Substitutions in a minibinder against a cytosolic protein

The target is a cytosolic protein, or possibly one domain of it. Its site combines a strand rich in acidic residues, the neighbouring loops and a patch of hydrophobic side chains.

Target sequence: MSERFFLYDDLEETKTRFVSFMGENQRFDLAIIQSSRYYGKQLVLDIQGSRFAIIGPDDLKEEGYLEFAFKLSEEDAEELRSFLYEMI

Starting binder, 84 residues: MKVTNYLYLLKMKDSNETKLLVKEYGDSDEPPGDGSLDVFNSLEEIEEEEGEDIVEDVKEIMEELGISEDDIESYIILKFVEEQ

A model of the two together, with the target as the first chain:
Amino acid sequence: MSERFFLYDDLEETKTRFVSFMGENQRFDLAIIQSSRYYGKQLVLDIQGSRFAIIGPDDLKEEGYLEFAFKLSEEDAEELRSFLYEMI
Amino acid sequence: MKVTNYLYLLKMKDSNETKLLVKEYGDSDEPPGDGSLDVFNSLEEIEEEEGEDIVEDVKEIMEELGISEDDIESYIILKFVEEQ
Repeated sequence: MSERFFLYDDLEETKTRFVSFMGENQRFDLAIIQSSRYYGKQLVLDIQGSRFAIIGPDDLKEEGYLEFAFKLSEEDAEELRSFLYEMI
Repeated sequence: MKVTNYLYLLKMKDSNETKLLVKEYGDSDEPPGDGSLDVFNSLEEIEEEEGEDIVEDVKEIMEELGISEDDIESYIILKFVEEQ
């Protein structure tokens, strides 16, 4: 528990899509949150992997990004990328 | 300055709606990193795993929104440090 001081809060009702799909090696359980705080990007949660990232179209085009952000193999990351490409 | 972000996402039982609260705290002595994502089913679980301070944050959100535990399916808490 780090010492810290309060700076800011912001409360927002968000549109969230909770989706699941089966990949070759694992099930993906995702939450995709559209928030005005991250305009132009979406907050993407990987519930199974306990990872998340703030992702925009340019991030999806970046080689290796999803592998790094979600700690996925190349195969699993490509499956995720293909799915997110249609959603973002 | 390094800023710690707490994102509280409350998944409601009866809708695809999620309530998002962002709290920022300054002067973090933690390095920037991947952060953490945890999912809880009750305030009791949150108290056990995160502590009373976090439960108080969630209760403040619930009071402001006029919602109760009966309305909430799950609590998703994200934490991460970033440079601002």

All structures and binding outcomes here come from computation rather than experiment. Each step modifies the best design so far, and only substitutions that improve on it are carried forward.

The first step changes binder leucine 21 to glycine and glutamate 24 to lysine, both in strand 2. Next to the starting design, the variant is predicted to bind worse. Gly21 gives up most of the packing against target Asp10 and Leu11, while Lys24 replaces a salt bridge to target Arg37 with a like-charge encounter. Either could be responsible.

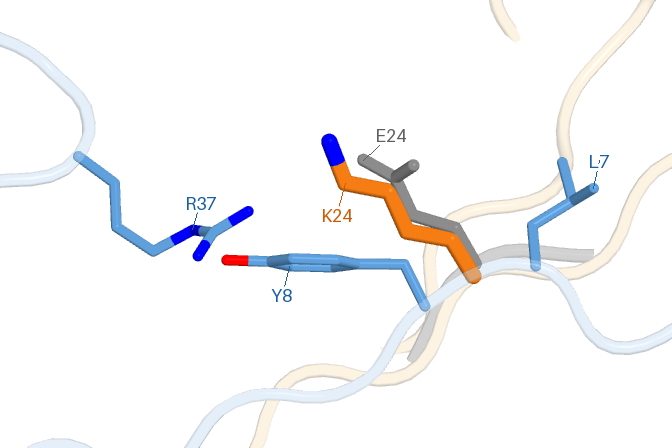
Glutamate 24 to lysine, with the old side chain gray, the new one orange, and target Leu7, Tyr8 and Arg37 blue. Dashes in these pictures mark polar contacts in a single prediction; the discussion ignores those that don't recur across predictions.

Carrying lysine 19 to phenylalanine and glutamate 24 to glutamine, the binder improves in predicted binding. These strand 2 positions lose their salt bridges to target Glu13 and Arg37, while binder Gly33 gains backbone pairing with target Ile54. The bridges appear dispensable, perhaps because exposed charges are already well satisfied by water. Both substitutions are kept, though this step cannot divide the credit.

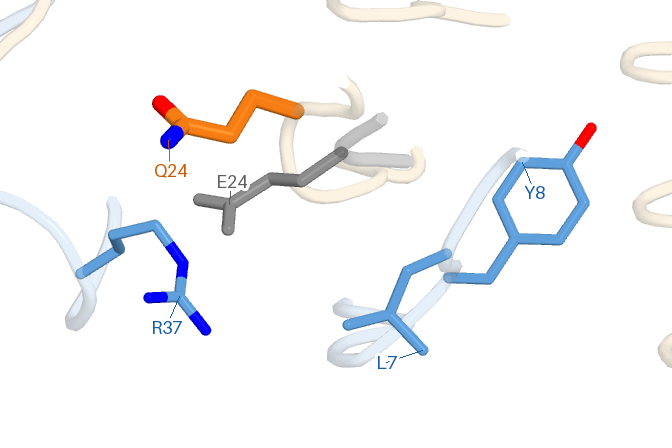
Glutamate 24 to glutamine, beside target Leu7, Tyr8 and Arg37.

Once binder phenylalanine 19 changes to asparagine, binding is expected to decrease relative to the best design so far. Both residues only graze target Glu12 and Glu13, so direct contacts explain little. Asparagine is a poorer strand former, which may matter here.

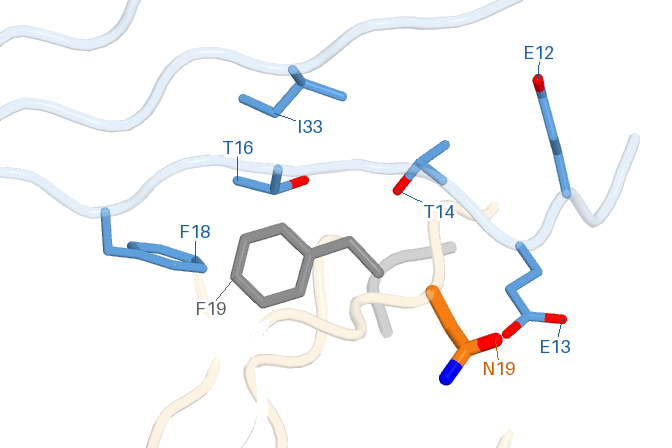
Phenylalanine 19 to asparagine, with target Glu12, Glu13 and Thr14.

The aspartate 34 to tyrosine variant is set against the best design so far, and its modelled binding is inferior. In a binder loop, Asp34 forms a salt bridge with target Arg51 and rests against target Ala53 and Ala69. The bulky, neutral tyrosine finds no lasting partner, and the flanking glycines lose backbone hydrogen bonds to the target, suggesting a displaced loop.

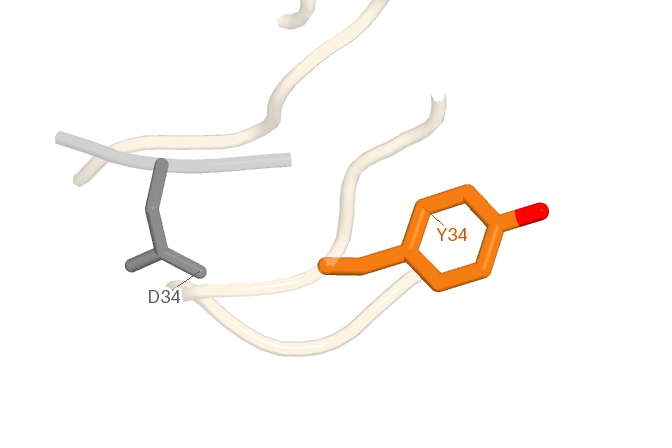
Aspartate 34 to tyrosine, with the old binder laid onto the new pose and no target residue near enough to draw.

Introduced into binder strand 2, tyrosine 25 to glutamate is a predicted improvement for binding. Glu25 preserves the contact with target Phe6 and adds a salt bridge to target Arg4, a plausible source of the gain. Elsewhere, binder Asp34 pairs with target Lys71 and binder Leu37 meets target Phe52. Glu25 is carried forward.

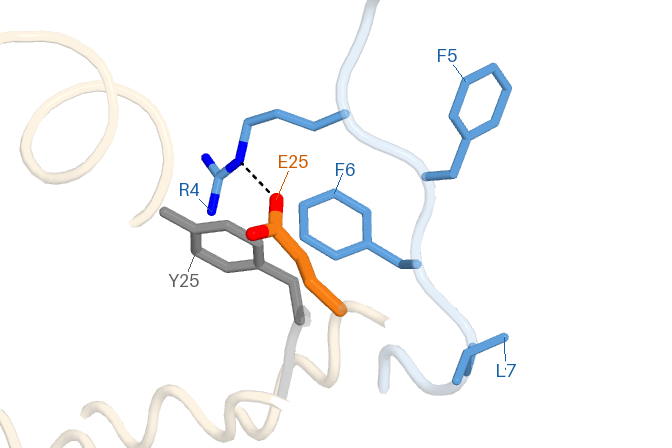
Tyrosine 25 to glutamate, near target Arg4, Phe5, Phe6 and Leu7.

Predicted affinity after changing binder phenylalanine 80 to asparagine is about the same. The strand 4 ring lies against target Phe52, which the smaller amide hardly reaches. That aromatic contact seems to contribute little, but without a gain, Phe80 stays.

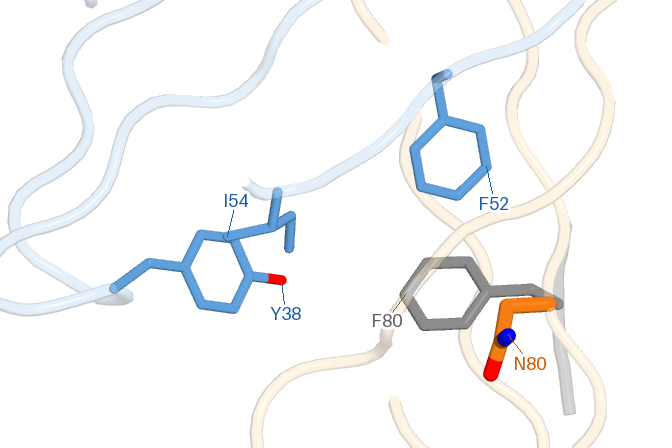
Phenylalanine 80 to asparagine, with target Tyr38, Phe52 and Ile54.

Next to the best design so far, the phenylalanine 80 to lysine variant is predicted to bind worse. Lys80 holds no stable contact with target Phe52 or its neighbours. Since asparagine is tolerated, the cost may come from placing a charge beside a hydrophobic patch more than from losing the ring.

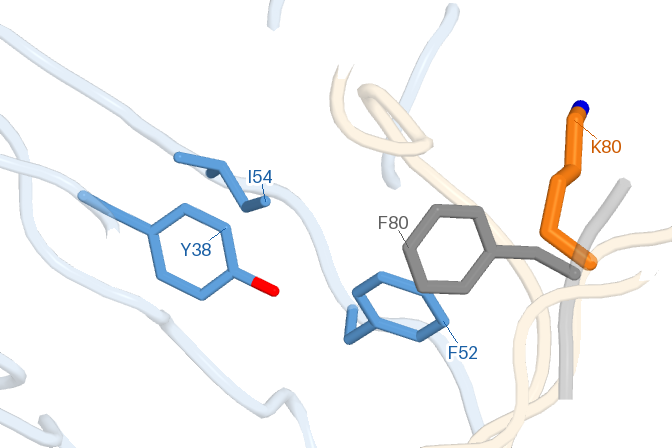
Phenylalanine 80 to lysine, with target Tyr38, Phe52 and Ile54.

Carrying aspartate 34 to glutamate, the binder is severely impaired in computed binding. The longer side chain trades the salt bridge with target Lys71 for packing against target Ala53, Phe68 and Ala69, and binder Leu37 leaves target Phe52. Together with the tyrosine result, this suggests that the loop needs a short side chain, and that charge alone is insufficient.

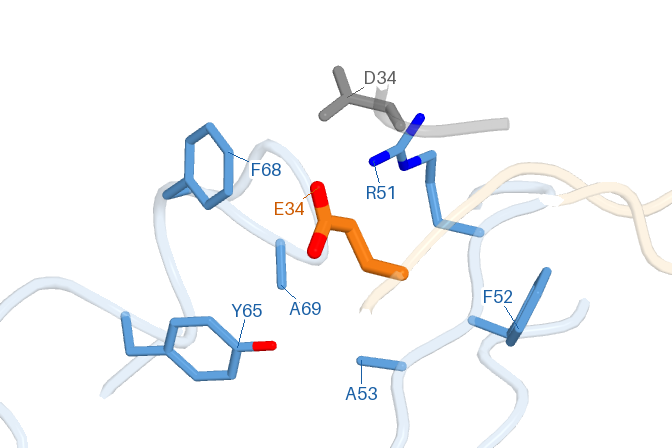
Aspartate 34 to glutamate, with the old binder laid onto the new pose, near target Ala53, Phe68 and Ala69.

Once binder phenylalanine 19 returns to lysine, binding is expected to fall sharply. Both side chains lie against target Glu13, and lysine restores the salt bridge, so the contacts do not explain the loss. This isolated reversal does support a contribution from Phe19 to the earlier paired gain.

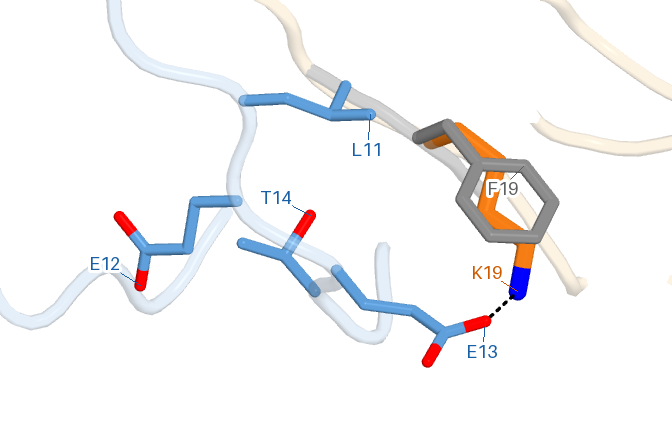
Phenylalanine 19 to lysine, alongside target Leu11, Glu12, Glu13 and Thr14.

Set against the best design so far, the glutamate 60 to asparagine variant is indistinguishable in predicted binding. It removes a negative charge on binder helix 2 near target Asp9, and the amide finds no regular partner. The repulsion is probably weak, and Glu60 remains.

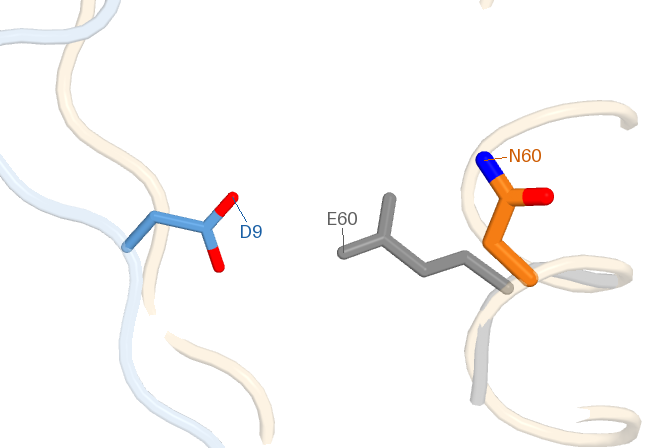
Glutamate 60 to asparagine, near target Asp9.

Introduced into binder strand 2, threonine 18 to isoleucine is a large setback for modelled binding. Isoleucine retains backbone pairing with target Thr14 and packing against target Thr16 and Phe18, but lacks the hydroxyl that hydrogen bonds to those threonines. Both side chains are beta-branched, so the lost polar bonds are the likely cause.

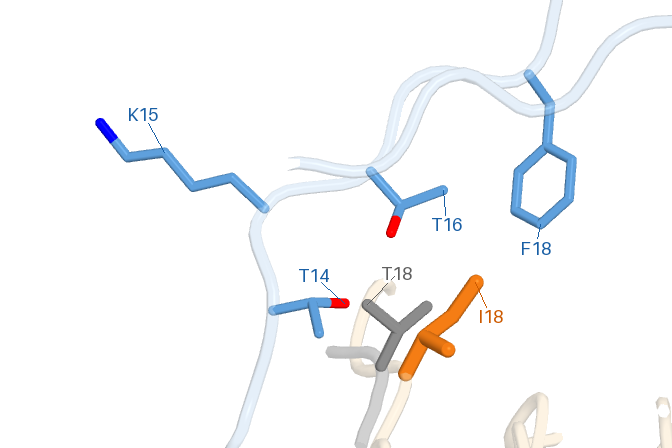
Threonine 18 to isoleucine, facing target Thr14, Thr16 and Phe18.

Predicted affinity after changing binder leucine 37 to glutamine and glutamate 64 to arginine is greatly reduced. In strand 3, Gln37 hydrogen bonds to the backbone of target Phe52 but loses leucine's packing against target Leu45 and Ser50. In helix 2, Arg64 and nearby Ile61 come away from target Leu11. Lost nonpolar contact at either site could account for the result.

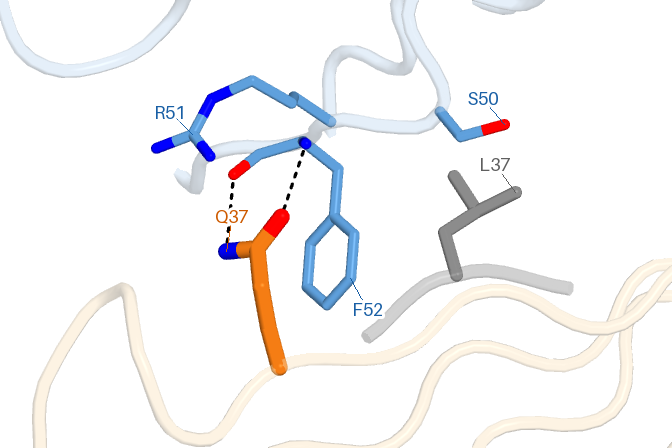
Leucine 37 to glutamine, with the old binder laid onto the new pose, beside target Ser50, Arg51 and Phe52.

Next to the best design so far, a variant with tyrosine 6 to leucine and leucine 21 to isoleucine is predicted to bind far worse. Binder position 6, in strand 1, still just brushes target Arg4, and position 21 still meets target Leu11. However, binder Ile61 and Glu64 lose contact with that leucine. Helix 2 may shift, though neither substitution can be singled out.

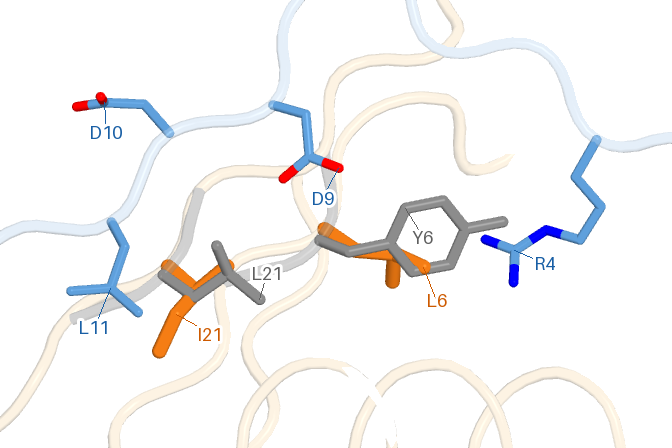
Leucine 21 to isoleucine and tyrosine 6 to leucine, with target Arg4, Asp9, Asp10 and Leu11.

Carrying leucine 20 to tyrosine in strand 2, the binder is strongly impaired in predicted binding. Tyr20 keeps the backbone pairing with target Glu12 and the contact with target Thr14, but binder Thr18 loses side-chain hydrogen bonds to target Thr14 and packing against target Thr16. The larger ring may push this part of the strand out of position.

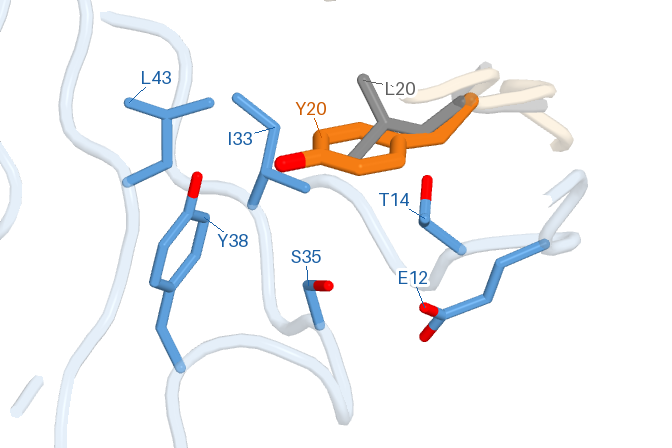
Leucine 20 to tyrosine, among target Glu12, Thr14, Ile33, Tyr38 and Leu43.

Once the binder takes glycine 26 to arginine and phenylalanine 80 to serine, binding is expected to decrease. At the end of strand 2, Arg26 makes only glancing contact with target Leu7, much as glycine does. Ser80 largely gives up target Phe52, but so does the tolerated asparagine, so that loss alone is an unconvincing explanation.

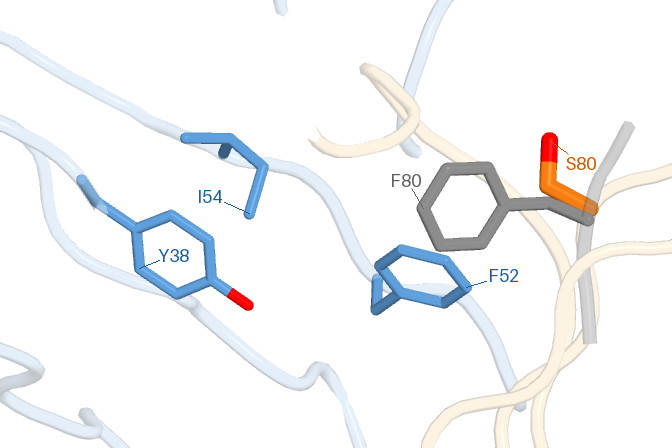
Phenylalanine 80 to serine, with target Tyr38, Phe52 and Ile54.

A variant with threonine 18 to isoleucine and glutamine 24 to glutamate is set against the best design so far, and its computed binding is far inferior. Binder Glu24 regains the salt bridge to target Arg37, while Ile18 again lacks the hydroxyl bonds to target Thr14 and Thr16. Isoleucine is very costly alone, and the bridge evidently does not rescue it.

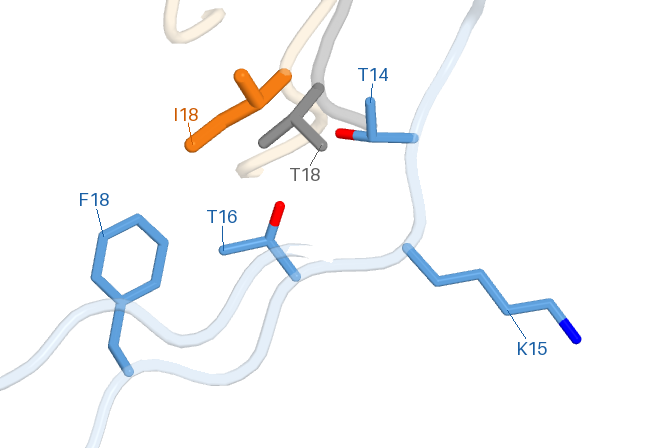
Threonine 18 to isoleucine, beside target Thr14, Lys15, Thr16 and Phe18.

Introduced into this binder, leucine 21 to alanine is a predicted improvement for binding, and it is kept. Alanine scarcely reaches target Leu11, against which leucine rests, but binder Val39 and Ile76 gain contact with target Ile47 and Leu45, respectively. A smaller side chain may let the sheet settle onto that patch. The earlier glycine may have been too flexible, though its accompanying substitution clouds the comparison.

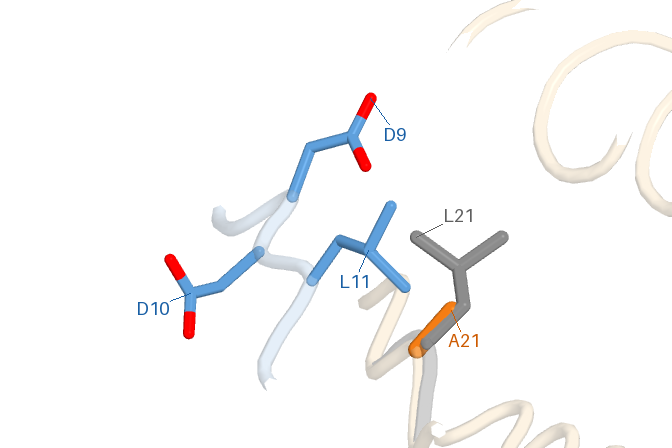
Leucine 21 to alanine, near target Asp9, Asp10 and Leu11.

Predicted affinity after changing binder leucine 37 to histidine and glutamate 64 to valine is much lower. Beforehand, Leu37 sits against target Leu45, Ser50 and Phe52, and Glu64 against target Leu11. The variant cannot be placed reliably on the target, so its contacts are unknown. Histidine may be too polar for the patch, but the substitutions are not separated.

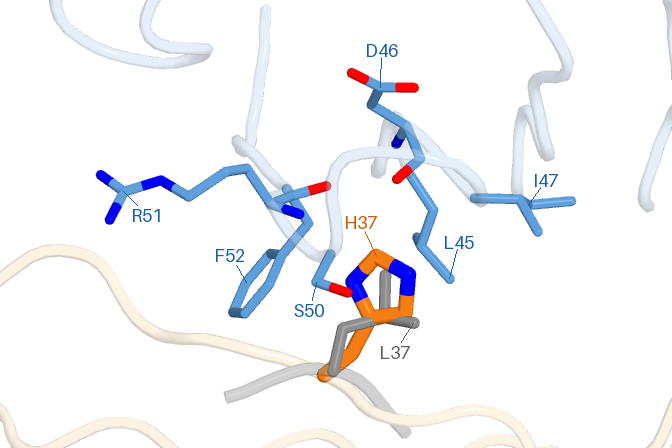
Leucine 37 to histidine, with target Leu45, Ile47, Ser50 and Phe52.

The best design overall combines lysine 19 to phenylalanine, leucine 21 to alanine, glutamate 24 to glutamine and tyrosine 25 to glutamate. Its interface is modelled with confidence, and it is predicted to bind far better than the starting design.

Final sequence: MKVTNYLYLLKMKDSNETFLAVKQEGDSDEPPGDGSLDVFNSLEEIEEEEGEDIVEDVKEIMEELGISEDDIESYIILKFVEEQ

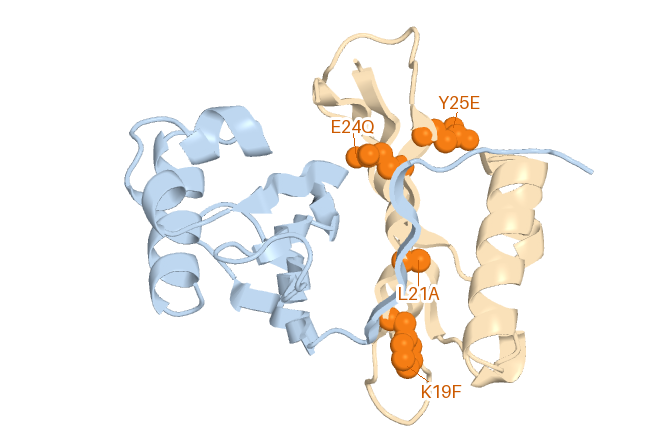
The whole final complex, with the target pale blue, the binder pale orange and the side chains that differ from the start as orange spheres.

Against this target, the predictions favor a binder strand whose backbone, at positions 18, 20, 22 and 24, pairs with the target from Leu7 to Thr14. Along it they prefer a hydroxyl at 18 for target Thr14 and Thr16, phenylalanine over lysine or asparagine at 19, leucine over tyrosine at 20, a small alanine at 21, and an acid at 25 for target Arg4. Neutral glutamine fits at 24, although it is never tested alone.

Beyond that strand, the favored binder keeps a short aspartate at 34 near target Arg51 and Lys71, and rests helix 2 against target Leu11. It covers the patch of target Leu43, Leu45, Ile47 and Phe52 with nonpolar side chains at 37, 39, 76 and 78, while position 80 accepts phenylalanine or asparagine. The predictions argue against lysine at 80, larger residues at 34 and, less certainly, polar residues at 37. They also caution against assuming that a salt bridge helps: the one to target Arg4 accompanies a gain, whereas the best design does without those to target Glu13 and Arg37.